# Antibody Fv variants against a Lachnospiraceae HPr domain-containing protein

Target, an HPr domain-containing protein from Lachnospiraceae: METVKISIPDSEAVNDFVNKTSSFSFDLNLGRGSRIVDAKSFLGVLFLGIGNVCDLSAPKEYMHLVEEKLGEYVVKSASKAS

Starting Fv, each chain numbered sequentially: VH: QVQLVQSGAEVKKPGSSVKVSCKASGGSSRYSQISWVRQAPGQGLEWMGWIFPFVSLPNYAQKFQGRVIITADESSNTAYMELNSLKSEDTAVYYCAKTEFSEEDVYGRHFPYTFSIWGQGTMVTVSS VL: DIVLTQTPLSLPVSLGDQASISCRSSQSLLDSDGDNGLHWYLQKPGQSPKLLIYKASNRASGVPDRFSGSGSGTDFTLKISRVEAEDLGVYFCSQTLQRGGTTFGAGTKLELK

Co-folded model of the target and the binder:
């Protein structure tokens, strides 16, 4: 399992995110702190994933598909501003 | 006990808009969902949409997409349904209904929900 | 969208009769957790609907045990073992399979002969 940092900016993005994760044949997990939910779970993503940086985990062999399809949600670490 | 109290009956002309309120008694839960369901006289129940108030996330039935706006005000525990471009066939009783999801529901890939708490209904009459 | 077909649309009964109401779904309501997203409501005259049965077979709080629900997938049944006057009204089935919303059956009116 490999992990990428993602951010889901608002509630409207949750539908798009879950539609995309649900299209994969492999399992994905969304983590925030000690909590982990299924990234294909609409309620899980809605209640855990909005407004903070989360860890999206997927099998190493499929991570390139995750980054391609969910690229708009992948956090680029150098661009933060205060 | 949790109750949903809706605004009073309205008489509207075709082409106008109506906004119905639904106030929840008691505290709000981040796991709460409010739905709007209408019933024309002598007819069945028709779901219009839902909202998750804590993130202001609505979802609309395709039939009402573009005409209905569902909103919520967390500070007053009130949800609203606004229906635009009213026609005579929009004459109905409009209900709000509440769903409480459990922590267990957060870990599932489905979200079957039920309407365990209903408002008293608001009659909206559209006539010229 | 999922279509729910209720039969019969009108069910005349005498008090004390057994009543049976059918709800058929255009597609399976069985989810990946093994639950059926099919629910039953009663609307008495002049009142809001009230939840009776959730997930096909579970009675909501305060619902008498003369109400039972059964079925899975596409075919569901609500039974009332002995009809009482307070049971008269319109019964609706509904489905909530996913975040795509809810649909209702057309209703079955339980009324005295």
């Amino acid at each position: 399992m490999e992990t990428v940092k993602i951010s889901i900016p608002d509630s409207e993005a949750v539908n798009d995110f879950v539609n995309k994760t649900s299209s994969f044949s492999f399992d994905l997990n969304l983590g925030r702190g000690s909590r982990i939910v299924d990234a294909k779970s609409f309620l899980g993503v809605l209640f855990l994933g909005i407004g903070n940086v989360c860890d999206l985990s997927a099998p190493k062999e499929y991570m390139h598909l995750v980054e391609e399809k969910l690229g708009e949600y992948v956090v680029k670490s150098a661009s933060k501003a205060s | 006990q949790v109750q949903l109290v809706q605004s009073g009956a309205e008489v509207k002309k075709p082409g106008s808009s109506v906004k119905v309120s639904c106030k929840a008694s008691g505290g709000s839960s981040r796991y709460s969902q409010i739905s709007w369901v209408r019933q024309a006289p002598g007819q069945g129940l028709e779901w219009m949409g839902w909202i998750f108030p804590f993130v202001s996330l609505p979802n609309y039935a395709q039939k009402f997409q573009g005409r209905v706006i569902i909103t919520a005000d967390e500070s007053s525990n009130t949800a609203y349904m606004e229906l635009n471009s009213l026609k005579s066939e929009d004459t109905a009783v409009y209900y709000c209904a509440k769903t409480e999801f459990s922590e267990e529901d957060v870990y599932g890939r489905h979200f079957p929900y039920t309407f365990s708490i209903w408002g008293q209904g608001t009659m909206v009459t559209v006539s010229s | 969208d999922i279509v729910l077909t209720q039969t019969p649309l009108s069910l005349p009964v005498s008090l004390g009769d057994q009543a049976s109401i059918s709800c058929r779904s255009s597609q399976s309501l069985l989810d990946s957790d093994g639950d059926n997203g099919l629910h039953w409501y009663l609307q008495k005259p002049g009142q809001s609907p009230k939840l009776l049965i959730y997930k096909a077979s579970n009675r909501a709080s305060g619902v008498p045990d003369r109400f039972s629900g059964s079925g899975s997938g596409t075919d569901f049944t609500l039974k009332i073992s002995r009809v009482e006057a307070e049971d008269l009204g319109v019964y609706f089935c509904s489905q909530t399979l996913q975040r795509g919303g809810t649909t209702f059956g057309a209703g079955t009116k339980l009324e005295l002969k």

All structures and binding effects described here were predicted computationally rather than measured.

## 1. Heavy-chain D105R and V106Q

Predicted affinity decreased relative to the starting design, which remained the template. In CDR-H3, Val106 had packed against target Phe47 and hydrogen-bonded through its backbone to target Ser41 and Gly44, while Asp105 only grazed target Leu43. The variant could not be placed reliably, but polar glutamine may have suited the Phe47 surface poorly.

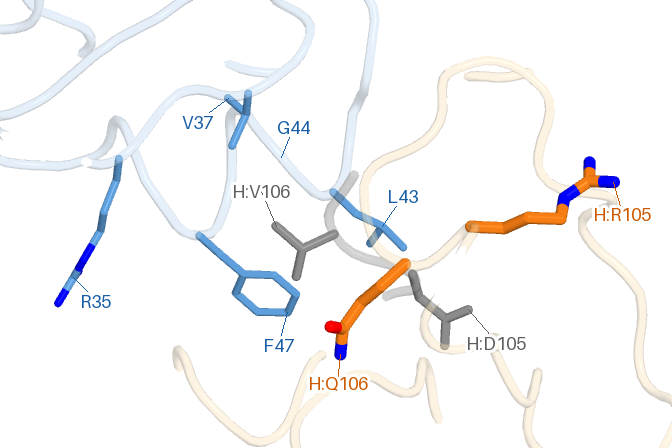
Heavy-chain D105R and V106Q near target Leu43, Gly44 and Phe47, with old side chains gray, new ones orange and target residues blue. Only one of the repeated predictions is pictured each time, with dashes for its possible hydrogen bonds; the text follows the consensus of the predictions, so the two can differ.

## 2. Heavy-chain S56A and Y107L, light-chain R99K

Predicted affinity was essentially unchanged, and the template was kept. Light-chain Lys99 still packed against target Phe42 but lacked arginine's hydrogen bonds to target Asn15 and Asn19. Heavy-chain Leu107 lost tyrosine's hydrogen bond to target Arg35, and Ala56 gave up a marginal contact. These losses did not explain the neutral result.

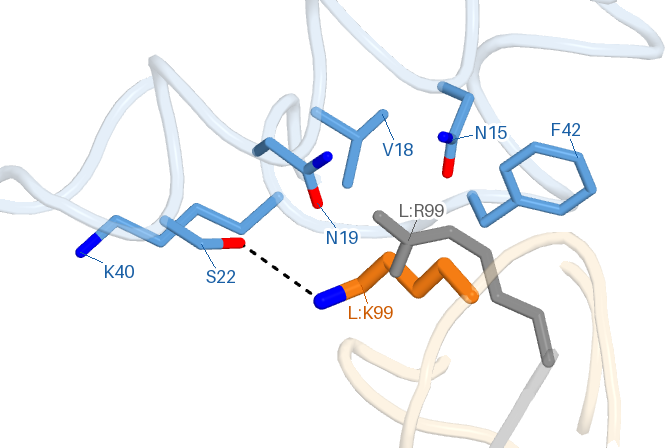
Light-chain R99K near target Asn15, Asn19 and Phe42.

## 3. Heavy-chain F52R and F54Y

This pair caused a large decrease in predicted affinity and left the binding mode uncertain. In CDR-H2, Phe52 had rested on target Leu43, Leu46 and Phe47, whereas Phe54 had no persistent contact. Placing a charge against that hydrophobic helix was the likelier cause.

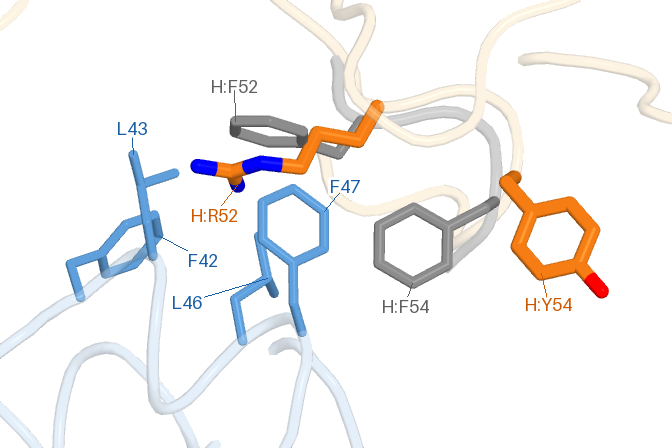
Heavy-chain F52R and F54Y, overlaid on the template's pose, near target Leu43, Leu46 and Phe47.

## 4. Heavy-chain V55S, V106L and G108S

Predicted affinity increased, and this variant became the template. Leu106 kept valine's backbone hydrogen bonds and packing on target Phe47, and also packed against target Gly44. Its longer side chain plausibly filled the space that glycine left open. Ser55 traded packing on target Leu46 for a backbone hydrogen bond to target Ser11, while Ser108 preserved the backbone bond to target Ser41. Individual contributions were not separable.

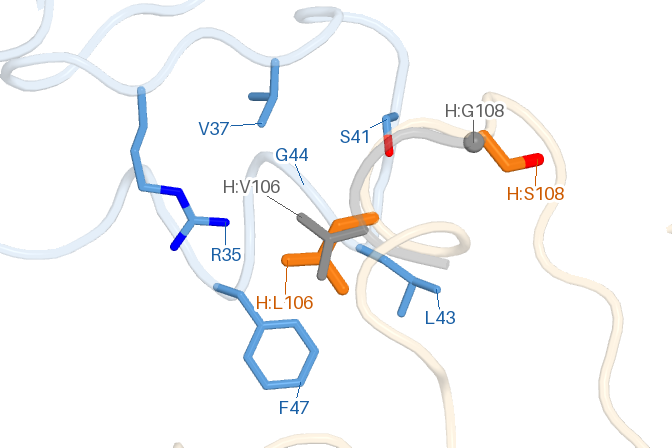
Heavy-chain V106L and G108S near target Ser41, Gly44 and Phe47.

## 5. Heavy-chain F54H and L106F

A steep decrease in predicted affinity followed, with no dependable model of the complex. In the new template, Phe54 packed against target Leu46 and Phe47. Histidine may have been too polar there, and phenylalanine too bulky for leucine's place against target Gly44.

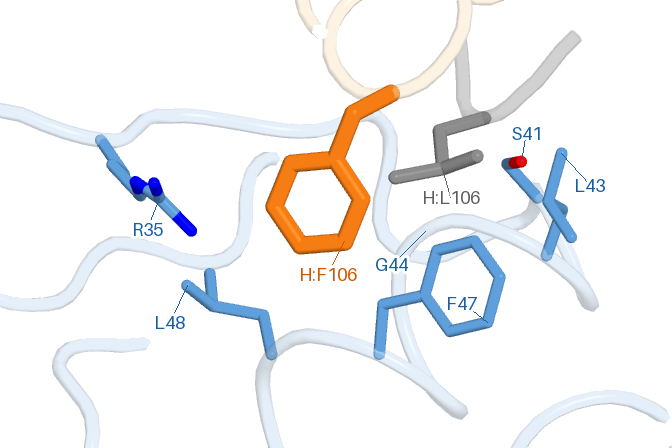
Heavy-chain L106F near target Gly44 and Phe47.

## 6. Heavy-chain R30M, Y31F, F54T and Y107G

Together these decreased predicted affinity. Phe31 maintained CDR-H1 packing on target Phe47, but Met30 lost arginine's hydrogen bond to that residue's backbone, and Thr54 only brushed it. Gly107 gave up packing on target Val37, and Leu106 no longer packed against target Gly44. The thinner coverage probably contributed.

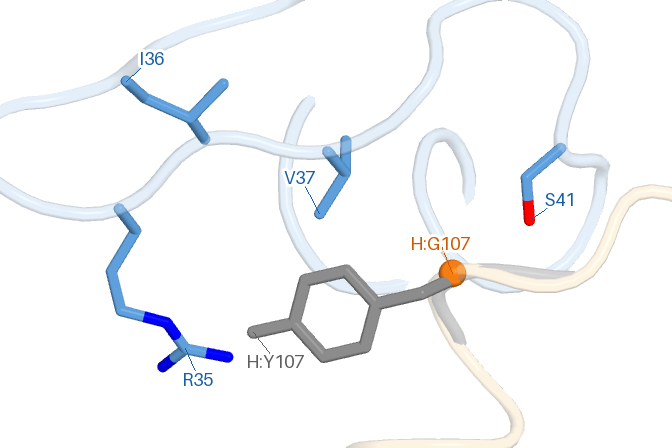
Heavy-chain Y107G near target Arg35, Ile36 and Val37.

## 7. Heavy-chain D105K, S108P, R109K and F111L

Predicted affinity decreased sharply, and no reliable pose emerged. Arg109 had formed salt bridges with target Asp27 and Asp38, and Phe111 had covered target Phe42 and Leu43. Both interactions were at risk, and proline, lacking an amide hydrogen, may have disrupted the backbone bond from position 108 to target Ser41.

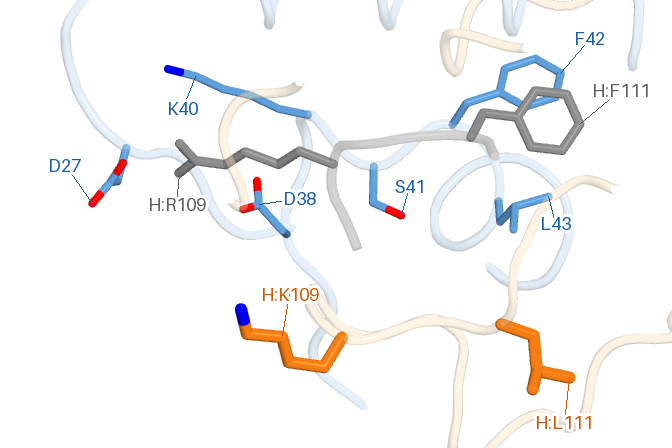
Heavy-chain R109K and F111L, overlaid on the template's pose, near target Asp27, Asp38, Phe42 and Leu43.

## 8. Heavy-chain L57F, Y107W, S108G and F111P

The variant showed decreased predicted affinity. Phe57 and Pro111 both lost packing on target Phe42, although Phe57 picked up target Asp10. Trp107 no longer packed against target Val37, and the salt bridge from Glu103 to target Arg35 disappeared. Gly108 retained the bond to target Ser41, which therefore did not require serine.

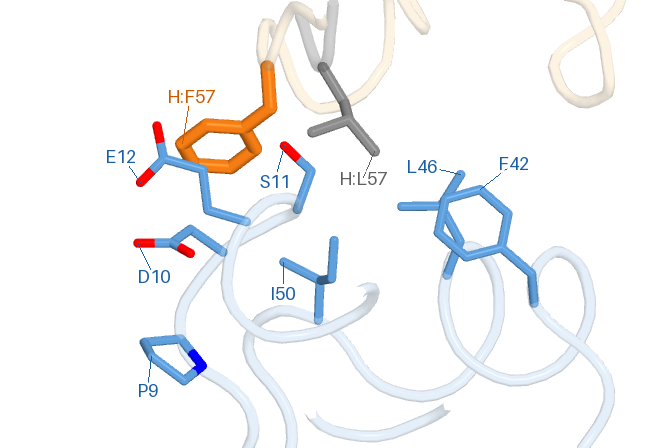
Heavy-chain L57F near target Asp10, Ser11 and Phe42.

## 9. Heavy-chain R30E, F52W and L106F

The decrease in predicted affinity was large, and the pose was unresolved. Arg30, Phe52 and Leu106 had all packed against target Phe47, so the two larger rings may have crowded a shared surface. L106F had now accompanied two severe losses, though never alone.

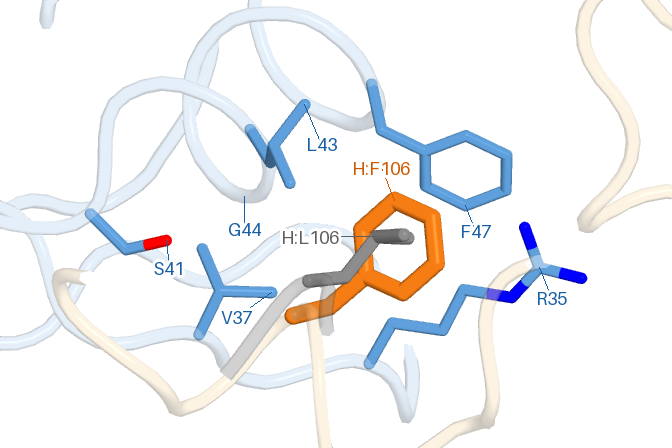
Heavy-chain L106F near target Leu43, Gly44 and Phe47.

## 10. Heavy-chain Q33M, L106V and R109E

Predicted affinity decreased markedly. Glu109 forfeited both of arginine's salt bridges and placed a negative charge beside target Asp38, probably causing repulsion. Val106 lost the packing on target Gly44 and the bond to target Ser41. Position 33 made no lasting contact with either side chain.

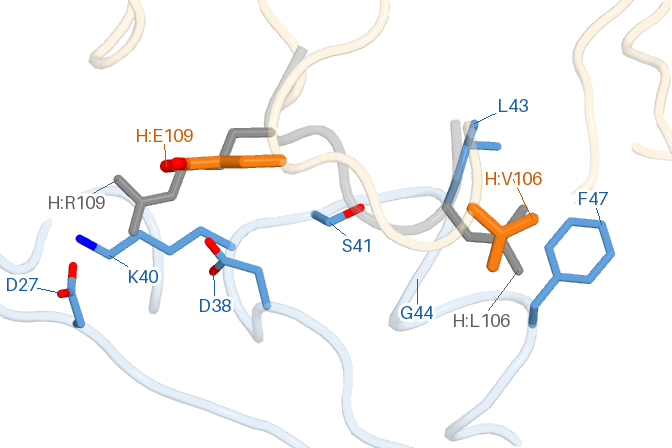
Heavy-chain L106V and R109E near target Asp27, Asp38, Ser41 and Gly44.

## 11. Heavy-chain Y107Q and light-chain S57T

These substitutions increased predicted affinity and were carried forward as the template. Heavy-chain Gln107 kept the packing on target Val37 and added hydrogen bonds to the backbone of target Ile36 and Asp38. Its amide apparently suited this strand, offering bonds that leucine, glycine and tryptophan had not made. Light-chain position 57 had no persistent contact, making Y107Q the likelier contributor. The gain came despite losing the heavy-chain Arg30 hydrogen bond and Trp50 packing on target Phe42.

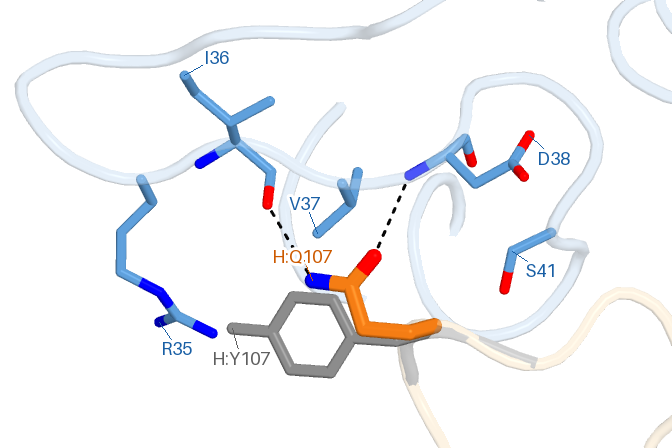
Heavy-chain Y107Q near target Ile36, Val37 and Asp38.

## 12. Heavy-chain S55K, L57N and R109K

Predicted affinity decreased, even though Lys55 packed against target Leu46 and Asn57 hydrogen-bonded to the backbone of target Ser11. Lys109 retained the salt bridge to target Asp38 but not to target Asp27. Positive charge alone seemed insufficient, perhaps because arginine's broad guanidinium group could span both carboxylates.

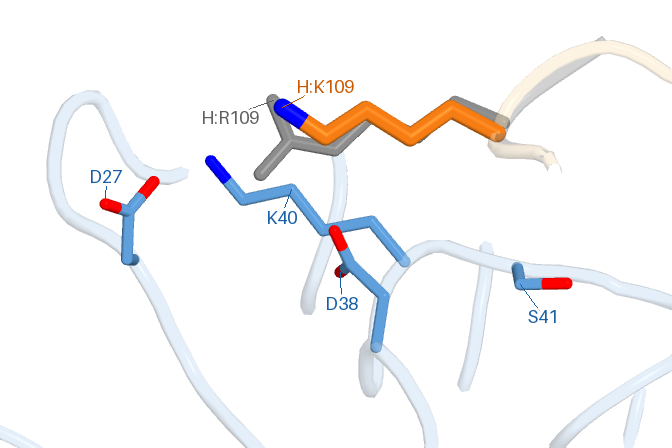
Heavy-chain R109K near target Asp27, Asp38 and Lys40.

## 13. Heavy-chain R30G, Y31K and L106V

A large decrease in predicted affinity resulted. Val106 kept its backbone bonds but again lost packing on target Gly44. Lys31 still packed against target Phe47, and Gly30 removed only a glancing contact. These modest changes did not fully explain the size of the effect.

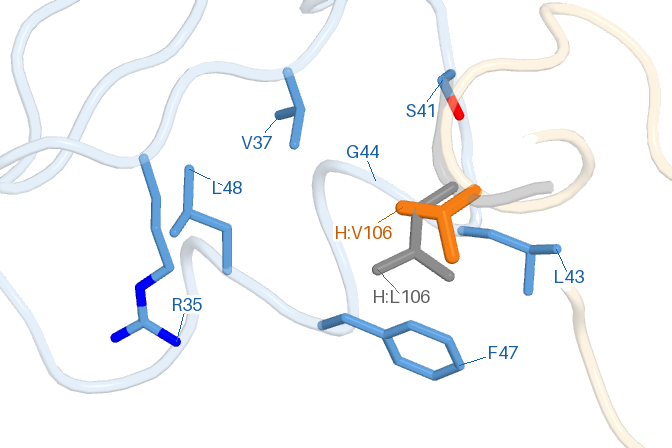
Heavy-chain L106V near target Ser41, Gly44 and Phe47.

## 14. Heavy-chain Y31V, S55D and F111L

Predicted affinity decreased greatly, and the complex could not be modelled with confidence. Asp55 may have brought a charge too close to target Leu46, which serine had grazed. The smaller Val31 and Leu111 may also have covered less of target Phe47 and Phe42, respectively.

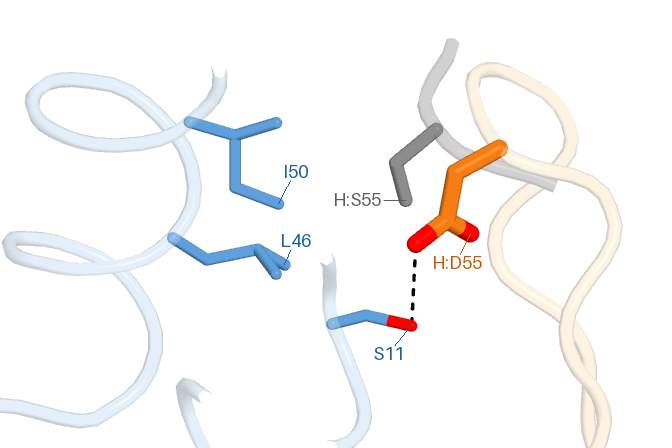
Heavy-chain S55D near target Ser11, Leu46 and Ile50.

## 15. Heavy-chain R30F, E103S, S108V and R109N

This combination decreased predicted affinity substantially and gave no trustworthy pose. Neutral Ser103 and Asn109 could not reproduce the salt bridges to target Arg35, Asp27 and Asp38, a plausible cause. The effects of Phe30 and Val108 remained unknown.

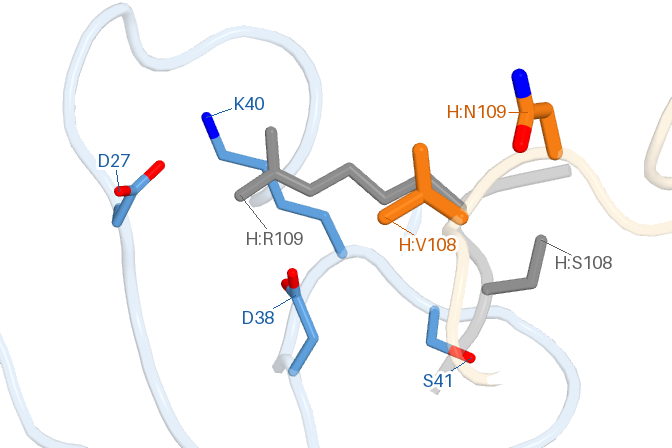
Heavy-chain S108V and R109N, overlaid on the template's pose, near target Asp27, Asp38 and Ser41.

## 16. Heavy-chain Y31E and P58A, light-chain D31N and G100N

Predicted affinity increased, and the variant became the template. Heavy-chain Glu31 preserved packing on target Phe47 and added a salt bridge to target Arg35, already paired with heavy-chain Glu103. Heavy-chain Phe101 also gained packing on target Phe47. The other substituted positions made no persistent contacts, so the new charge pair was the most direct explanation, though it was not isolated.

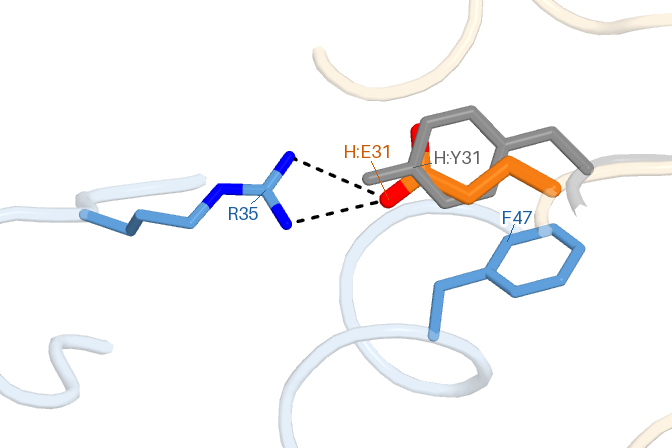
Heavy-chain Y31E near target Arg35 and Phe47.

## Final design and target preferences

Variant 16 was the best overall, with much higher predicted affinity than the starting design and an interface modelled with moderate confidence. It carried heavy-chain Y31E, V55S, P58A, V106L, Y107Q and G108S, and light-chain D31N, S57T and G100N.

Final sequence: VH: QVQLVQSGAEVKKPGSSVKVSCKASGGSSRESQISWVRQAPGQGLEWMGWIFPFSSLANYAQKFQGRVIITADESSNTAYMELNSLKSEDTAVYYCAKTEFSEEDLQSRHFPYTFSIWGQGTMVTVSS VL: DIVLTQTPLSLPVSLGDQASISCRSSQSLLNSDGDNGLHWYLQKPGQSPKLLIYKATNRASGVPDRFSGSGSGTDFTLKISRVEAEDLGVYFCSQTLQRNGTTFGAGTKLELK

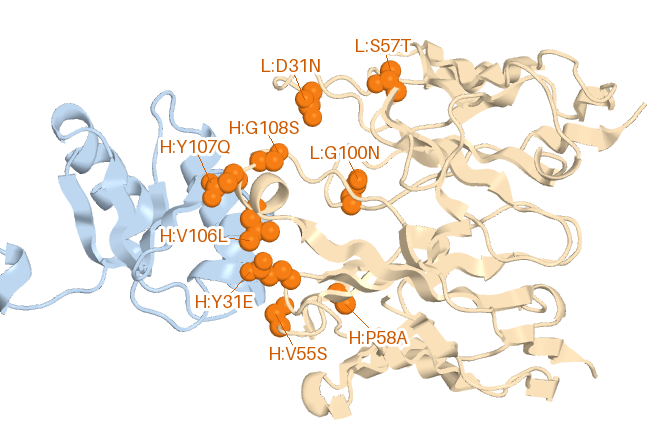
The final complex, with the target pale blue, the binder pale orange and side chains differing from the start as orange spheres.

The predictions favored hydrophobic coverage of the target helix spanning Phe42 to Phe47, supplied by heavy-chain Phe52, Phe54, Phe101 and Phe111. They also favored leucine at heavy-chain 106 against target Gly44, with the backbone at 106 and 108 bonded to target Ser41.

Around this core, the preferred heavy-chain residues were arginine at 109 for target Asp27 and Asp38, glutamates at 31 and 103 for target Arg35, and glutamine at 107 for the target's strand backbone. Light-chain Arg99 bonded to target Asn15 and Asn19, but a variant with lysine there showed no clear predicted penalty.

Although substitutions were never tested singly, the predictions argued against replacing heavy-chain Arg109, exchanging Leu106 for valine or phenylalanine, shrinking Phe111, or putting charged, polar or bulkier side chains in place of Phe52 and Phe54.